Antibody Fv variants against a bacterial DUF3606 domain-containing protein

Target, DUF3606 domain-containing protein: MGSETETTTKVNKYKVERVEKTEAPDGMPEGNWHRYVIGQGSSRIEGLKTGTLKAVTQHAQTVAEDLNSRAGKGNSAYAARKRK

Starting Fv (heavy chain H: and light chain L:, each numbered sequentially): VH: EVQLLESGGGLVQPGGSLRLSCAASGFYVEFHLISWVRQAPGKGLEWVSSIFANLNLDYYADSVKGRFTISRDNSKNTLYLQMNSLRAEDTAVYYCARPGNPGSSSGSSERVWGQGTTVTVSS VL: QAVLTQPASLSASPGASASLTCTLRSGNSVSIYRRYWYQQKPGSPPQYLLRYNRDSSKQQGSGVPSRFSGSKDASANAGILLISGLQSEDEADYYCMIYHKGGEVFGGGTKLTVL

Co-folded model of the target and the binder:
């Protein structure tokens, strides 16, 4: 079906910009750590995860998709998806 | 630019409860390991608890396990430390801190500390 | 179980050097840990100084003068914070720290007095 949002309100989408091998973050055990950077216009979010480059890239893409599903609503949608 | 701001300290009786808040700006709490560290009057630094929300990891010092619970509300970019069954020995300034992250592109490579909030547990 | 022990106080003259030790009591060598150092002045939160990596390389905190450095004493199983060219502003409490088993272990702190 066509989009229920015919509204053309433009918000810069969150996009994975890079994923790179890095050291374990302070406080974490050694491992195959990668840092991912997700951009939105001039803003940047940085995250960390263990795994292969491919697996962490897929994770970062999921994070970006979650952030975009919250478009225009701030941080609450992402927090709501992480049930206890 | 990166800031942490603790609140919620106060005077409470032994056995009571208190919830501390750590409001962050300049970064999103869900993507970082964040710690609570306390300092009793005239004493040194003592680690209390840490959380890495996006990895579903939390850690506690033995002295507070079962009494303290760390949590977060990402919509408010805020961490909480729920403190129950408080004892005189829990009297301290409580700091939140974000550990450094090697290789960070945001200039977040060094530990950032808040100003602290004071908890006094006294009859 | 890991315990970091620091001397409670140390005095040194302006322009001299101070060597602040942080001795690890555990089944492991201090060299397998990244070693973190913090400075705290009265009434203020601690401030990050530097981290000494396992390969003996260093990460200096932003704005921390190069006269602050680190090393270790393997025979004593100790990390060392070295401050050269002491200035009156270096008078403070100094804490070492390591990450151990998901937590943070702080030393008891050393009060440095600059005469």
């Amino acid at each position: 079906m066509g989009s229920e949002t015919e509204t053309t309100t433009k918000v810069n989408k969150y996009k994975v910009e890079r994923v790179e091998k890095t050291e374990a973050p302070d406080g974490m055990p050694e491992g195959n750590w990668h840092r991912y950077v997700i951009g939105q216009g001039s803003s940047r979010i940085e995250g960390l995860k263990t795994g292969t480059l491919k697996a962490v890239t897929q994770h970062a893409q999921t994070v970006a998709e979650d952030l975009n599903s919250r478009a225009g609503k701030g941080n609450s949608a992402y927090a709501a998806r992480k049930r206890k | 630019e990166v800031q942490l701001l603790e609140s919620g300290g106060g005077l409470v009786q032994p056995g009571g409860s208190l919830r501390l808040s750590c409001a962050a700006s300049g970064f999103y709490v869900e993507f970082h390991l964040i710690s609570w560290v306390r300092q009793a009057p005239g004493k040194g630094l003592e680690w209390v608890s840490s959380i890495f929300a996006n990895l579903n990891l939390d850690y506690y010092a033995d002295s507070v396990k079962g009494r303290f619970t760390i949590s977060r509300d990402n919509s408010k970019n805020t961490l909480y430390l729920q403190m129950n069954s408080l004892r005189a020995e829990d009297t301290a300034v409580y700091y939140c801190a974000r550990p450094g992250n090697p290789g960070s592109s945001s200039g977040s490579s060094e530990r950032v500390w808040g100003q602290g909030t004071t908890v006094t547990v006294s009859s | 179980q890991a315990v970091l022990t620091q001397p409670a106080s140390l005095s040194a003259s302006p322009g001299a050097s101070a060597s602040l030790t942080c001795t690890l009591r555990s089944g492991n060598s201090v060299s397998i840990y990244r070693r973190y150092w913090y400075q705290q002045k009265p009434g203020s939160p601690p401030q990050y100084l530097l981290r000494y990596n396992r390969d003996s390389s260093k990460q200096q905190g932003s704005g921390v003068p190069s006269r602050f450095s680190g090393s270790k004493d393997a025979s004593a199983n100790a990390g060392i914070l070295l401050i050269s060219g002491l200035q009156s502003e270096d008078e403070a409490d100094y804490y070492c720290m390591i990450y151990h088993k998901g937590g943070e272990v702080f030393g008891g702190g050393t009060k440095l007095t600059v005469l």

All structures and binding effects were computed rather than measured, and may be mistaken.

1. Looked at H:F31Y + H:N101S + H:S105M on the starting Fv. Predicted call: reduced binding. In the parent, H:Phe31 of CDR-H1 lay against target Ile45 and Val63. In CDR-H3, H:Asn101 grazed target Glu46 and Leu48, and H:Ser105 hydrogen-bonded to target Arg18. The variant could not be placed reliably, and no single swap could be blamed.

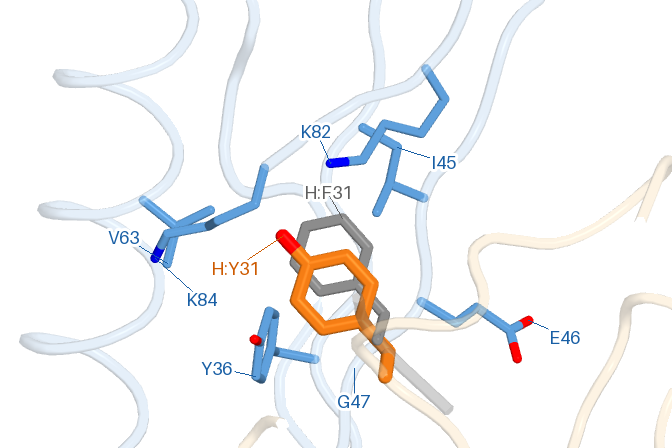
H:F31Y, with the old side chain gray, the new one orange, and target residues including Tyr36, Ile45 and Val63 blue. Throughout, dashed lines are the polar contacts of just the one model drawn; the text goes by what most predictions agree on, which may be fewer bonds.

2. H:F31K + H:N101I + H:S104N left the predicted hold on the target looser than the parent's. The swaps put a charge where H:Phe31 had met hydrophobic side chains, replaced the lightly engaged H:Asn101, and removed the H:Ser104 hydroxyl near its hydrogen-bond partner, target Glu46. Any of these might have mattered, but no dependable pose emerged. The starting Fv remained the parent.

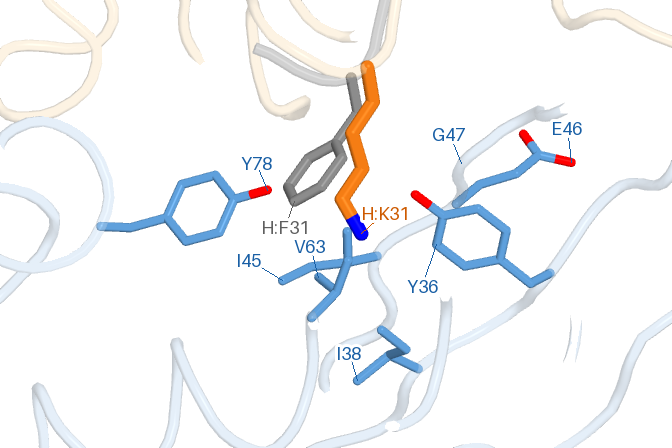
H:F31K laid onto the parent's pose, near target Tyr36, Ile38, Ile45 and Val63.

3. Grafting L:Y99S onto the parent greatly improved its modelled grip. L:Tyr99 of CDR-L3 had rested on target loop residues Asp26 and Gly27. The serine still touched Gly27 and hydrogen-bonded to its backbone. H:Leu33 also reached target Gly27, while H:Pro99 met target Asp26 and H:Gly100 formed a backbone-to-backbone hydrogen bond with it. The swap seemed to let this loop settle between the chains, and it was carried forward.

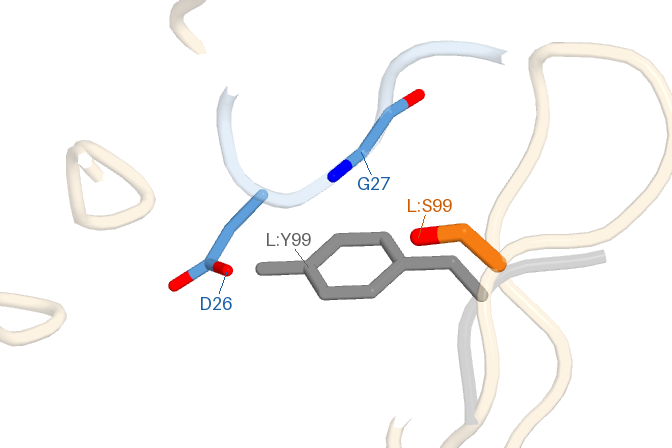
L:Y99S beside target Asp26 and Gly27.

4. Variant H:F31K + H:S105Y + H:S106Y was annotated as strongly affinity-lowering in the prediction. Both serines had only brushed the target around Glu46, whereas H:Phe31 had packed against target Ile45 and Val63. Lysine on that nonpolar patch or crowding by the tyrosines could have been responsible, but there was no trustworthy pose to inspect. The variant was dropped.

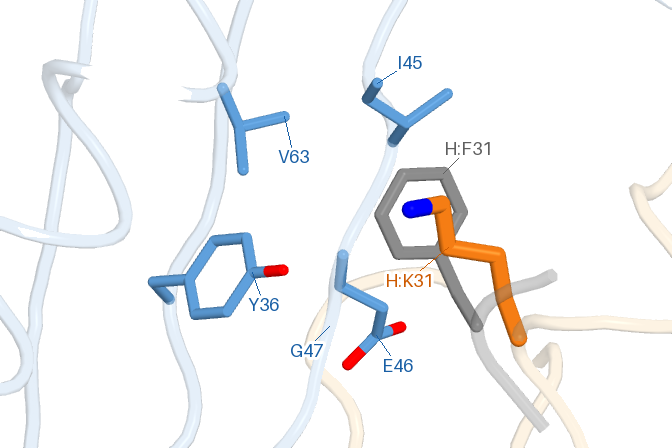
H:F31K with target Tyr36, Ile45 and Val63.

5. Modeling suggested that, upon L:R34H, the binder gained affinity. L:Arg34 of CDR-L1 had formed salt bridges with target Glu23 and Asp26 and a hydrogen bond to the target Ala24 backbone. Histidine simply sat against Asp26, and the pose shifted. H:Tyr28 gained a hydrogen bond to target Tyr14, H:Phe31 reached target Tyr36, and the H:Ser105 backbone bonded to target Glu46. Meanwhile H:Leu33 left target Gly27 and Met28, and H:Asn54 lost its bond to target Tyr36. The new seating apparently outweighed the losses, and this variant became the parent.

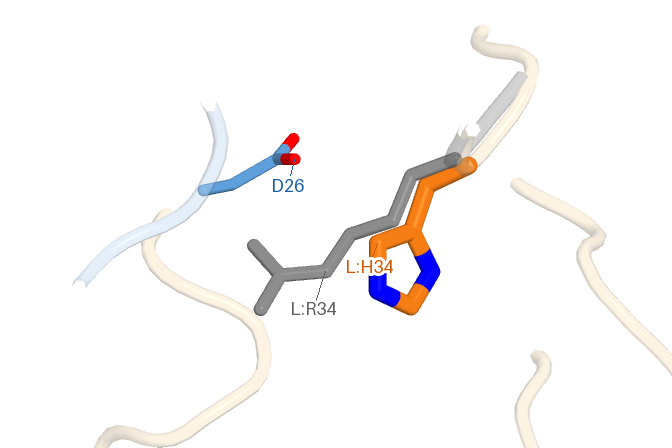
L:R34H beside target Asp26, with the earlier binder laid onto the variant's pose.

6. After L:S99Y, the binder was predicted to bind more loosely. Serine and the restored tyrosine both touched target Asp26, but H:Ser106 lost contact with target Glu46. The local contacts did not explain the drop, which may have arisen indirectly through CDR-H3. The parent kept its serine.

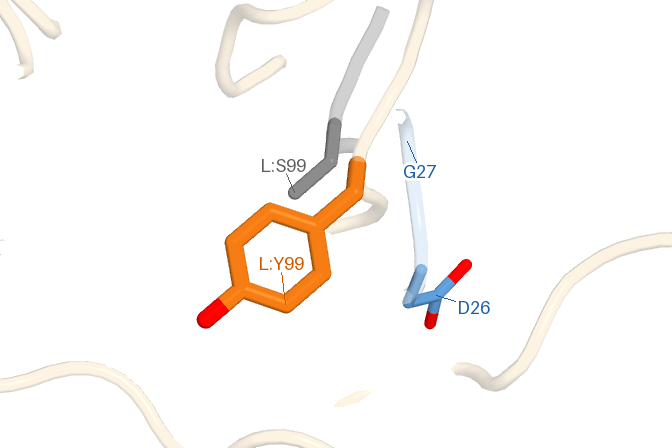
L:S99Y next to target Asp26 and Gly27.

7. Looked at H:F31P. Predicted call: greatly reduced binding. The parent's phenyl ring had covered target Tyr36, Ile45 and Val63, and the proline variant gave no reliable pose. Proline probably could not span that patch and may also have distorted the CDR-H1 backbone. The swap was discarded.

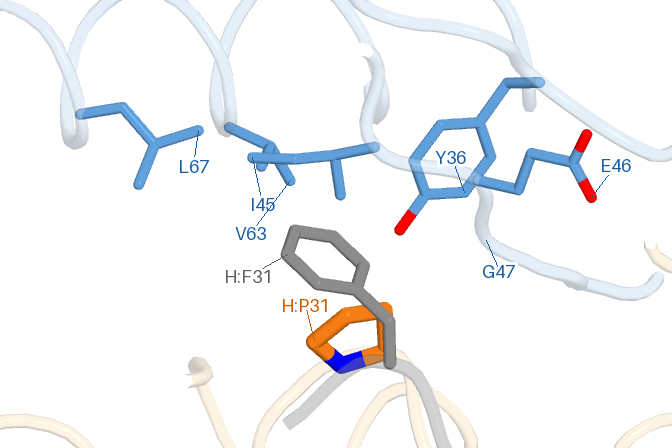
H:F31P among target Tyr36, Ile45, Val63 and Leu67.

8. H:Y28S left the computed hold much looser than the parent's. H:Tyr28 of CDR-H1 had leaned on target Ile45 and hydrogen-bonded to target Tyr14, while serine made no lasting contact. The pose shifted and H:Phe31 lost target Tyr36. A new bond from H:Ser105 to target Arg18, and separation of H:Glu30 from the like-charged target Asp66, evidently did not compensate. Tyrosine stayed.

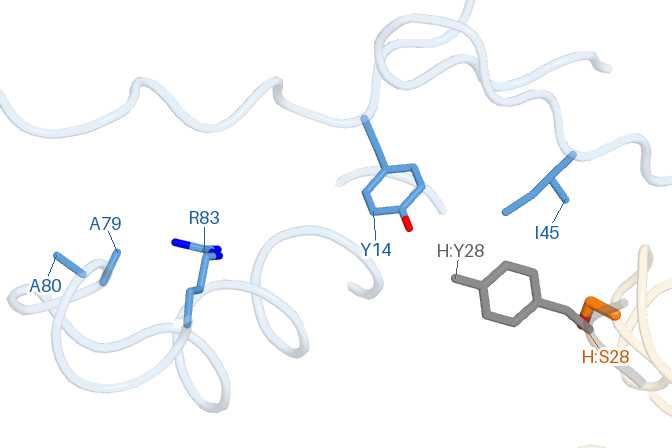
H:Y28S with target Tyr14, Ile45 and Ala79.

9. Grafting L:N28S onto the parent left its predicted grip about the same. Neither asparagine nor serine at this CDR-L1 position engaged the target steadily, which probably explained the indifference. The swap was not kept.

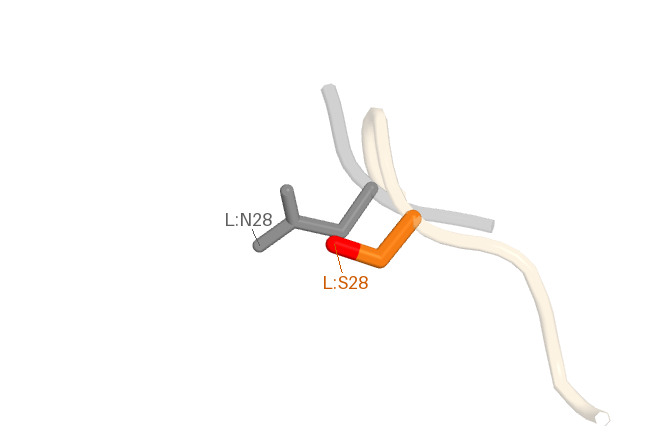
L:N28S, with no target residue near enough to draw.

10. Variant H:P102K + L:N28S + L:S99Y was annotated as sharply lowering predicted affinity. H:Pro102 of CDR-H3 had rested on target Asp26, whereas lysine lay against target Glu23. L:Tyr99 touched target Gly27 as well as Asp26, and L:Ser28 stayed unengaged. H:Ser105 and H:Ser106 lost contacts with target Glu46, and L:Lys101 lost its backbone bond to target Gly27. The tyrosine, unfavorable alone, plausibly contributed, but the lysine's share was unclear. The parent stood.

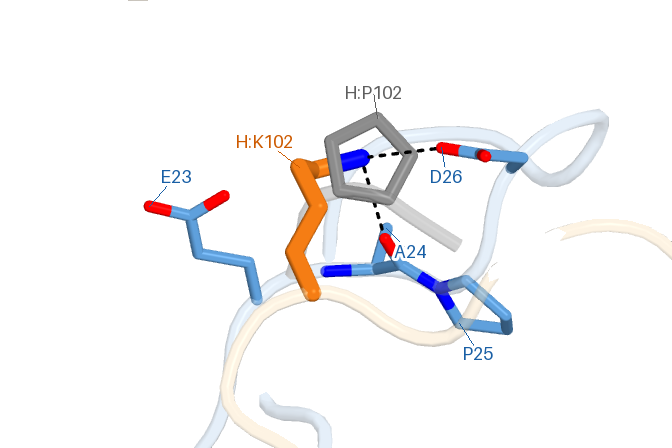
H:P102K near target Glu23 and Asp26, with the parent laid onto the variant's pose.

11. Modeling suggested that, upon H:F31V, the binder lost much of its affinity. Valine kept target Ile45 but fell short of Tyr36 and Val63. In CDR-H2, H:Phe52 gained target Trp33, and H:Asn54 bonded to target Tyr36 and the Leu48 backbone, without rescuing the variant. Position H:31 appeared to need reach as well as hydrophobicity, and phenylalanine was retained.

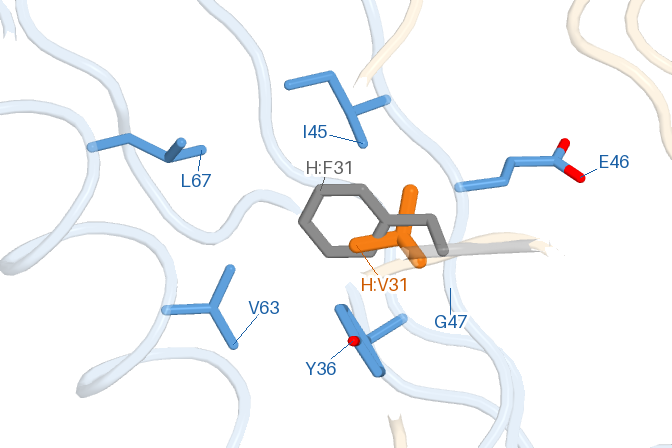
H:F31V facing target Tyr36, Ile45, Val63 and Leu67.

12. After H:Y28F, the binder was expected to bind about as before. Phenylalanine gave up the hydrogen bond to target Tyr14 but kept Ile45 and added Leu67 and Tyr78. Set beside the serine result, this suggested that the ring mattered more than the hydroxyl. The parent was unchanged.

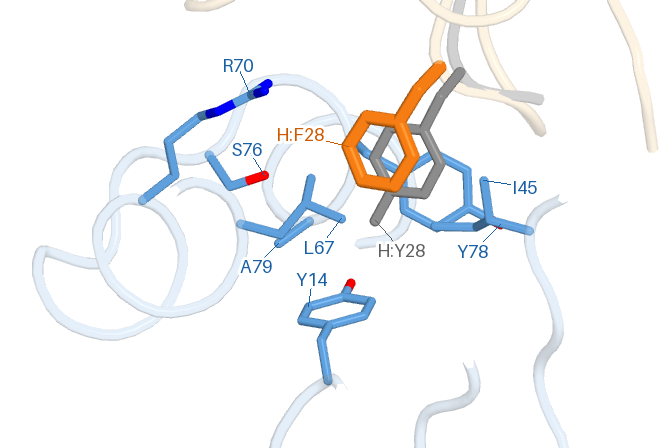
H:Y28F among target Tyr14, Ile45, Leu67 and Tyr78.

13. Looked at H:F27Y. Predicted call: greatly reduced binding. H:Phe27 had no persistent target contact, tyrosine only skimmed target Tyr78, and H:Ser106 lost its packing against target Glu46. These small changes did not explain so large a drop. This position often faces inward to support CDR-H1, so the hydroxyl may have disturbed the loop. The swap was dropped.

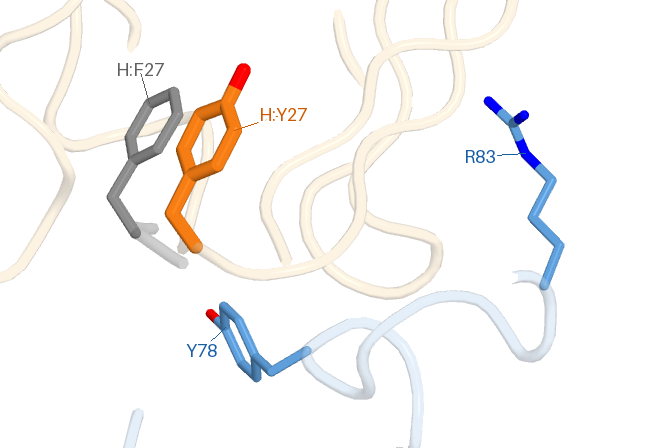
H:F27Y with target Tyr78 and Arg83.

14. H:P99G + H:P102K + L:S99F left the predicted hold tighter than the parent's. Position H:99 made no steady contact before or after. H:Lys102 replaced proline's packing against target Asp26 with a backbone-to-backbone hydrogen bond, and L:Phe99 touched Asp26 as serine had. In the shifted pose, H:Asn101 packed against target Asp26 and bonded to its backbone, and H:Ser106 met target Arg35, while H:Ser104 and H:Ser105 lost their bonds to target Glu46. Removing the prolines may have let CDR-H3 refit the target loop, though no swap was isolated. All three were carried forward.

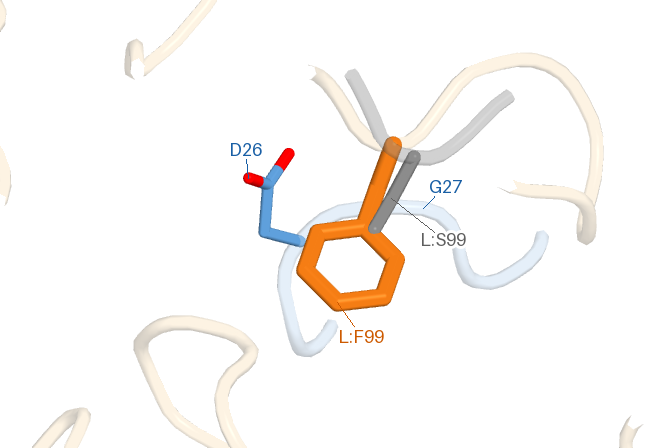
L:S99F beside target Asp26 and Gly27.

15. Grafting H:S106G onto the parent left its modelled grip essentially unchanged. Glycine lost the serine's contact with target Arg35 and its side-chain bond to target Glu46, but preserved the backbone bond to Glu46. The side chain seemed dispensable, and the parent was retained.

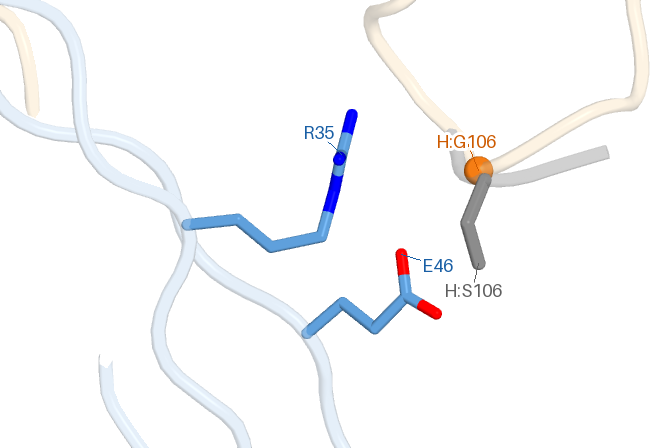
H:S106G with target Arg35 and Glu46.

Variant 14 ranked best overall, with a confidently modelled interface and far better predicted binding than the start. It differed from the starting Fv by H:P99G + H:P102K + L:R34H + L:Y99F.

Final Fv: VH: EVQLLESGGGLVQPGGSLRLSCAASGFYVEFHLISWVRQAPGKGLEWVSSIFANLNLDYYADSVKGRFTISRDNSKNTLYLQMNSLRAEDTAVYYCARGGNKGSSSGSSERVWGQGTTVTVSS VL: QAVLTQPASLSASPGASASLTCTLRSGNSVSIYHRYWYQQKPGSPPQYLLRYNRDSSKQQGSGVPSRFSGSKDASANAGILLISGLQSEDEADYYCMIFHKGGEVFGGGTKLTVL

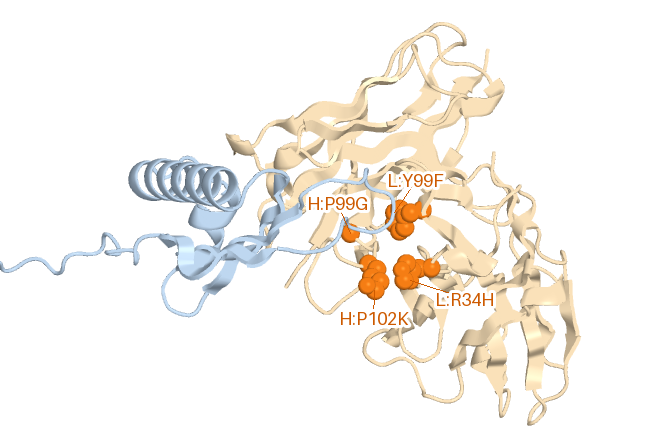
The final complex, with the target pale blue, the binder pale orange and side chains that differ from the start as orange spheres.

The predictions favored aromatic CDR-H1 side chains on the hydrophobic patch formed by target Ile45, Val63 and Leu67: phenylalanine at H:31, and tyrosine or phenylalanine at H:28. They disfavored valine or proline at H:31, serine at H:28 and tyrosine at H:27. Lysine and tyrosine at H:31 fared poorly too, but appeared only in combinations. In the final model, H:Phe52 and H:Leu55 covered target Met28, Trp33 and Leu48, and H:Glu30 formed a salt bridge with target Arg70, although none of these positions was varied.

At target Asp26 and Gly27, the predictions favored close packing and hydrogen bonds, supplied by H:Asn101, L:His34, L:Tyr36, L:Phe99 and the backbones of H:Lys102 and L:Gly102. Histidine was preferred to salt-bridging arginine at L:34. At L:99, tyrosine was the residue to avoid: serine outranked it, and phenylalanine was accommodated alongside the paired CDR-H3 proline swaps, so size alone was not the rule. Near target Arg35 and Glu46, the final model used backbone bonds from H:Gly103 and H:Ser106, with either serine or glycine acceptable at H:106.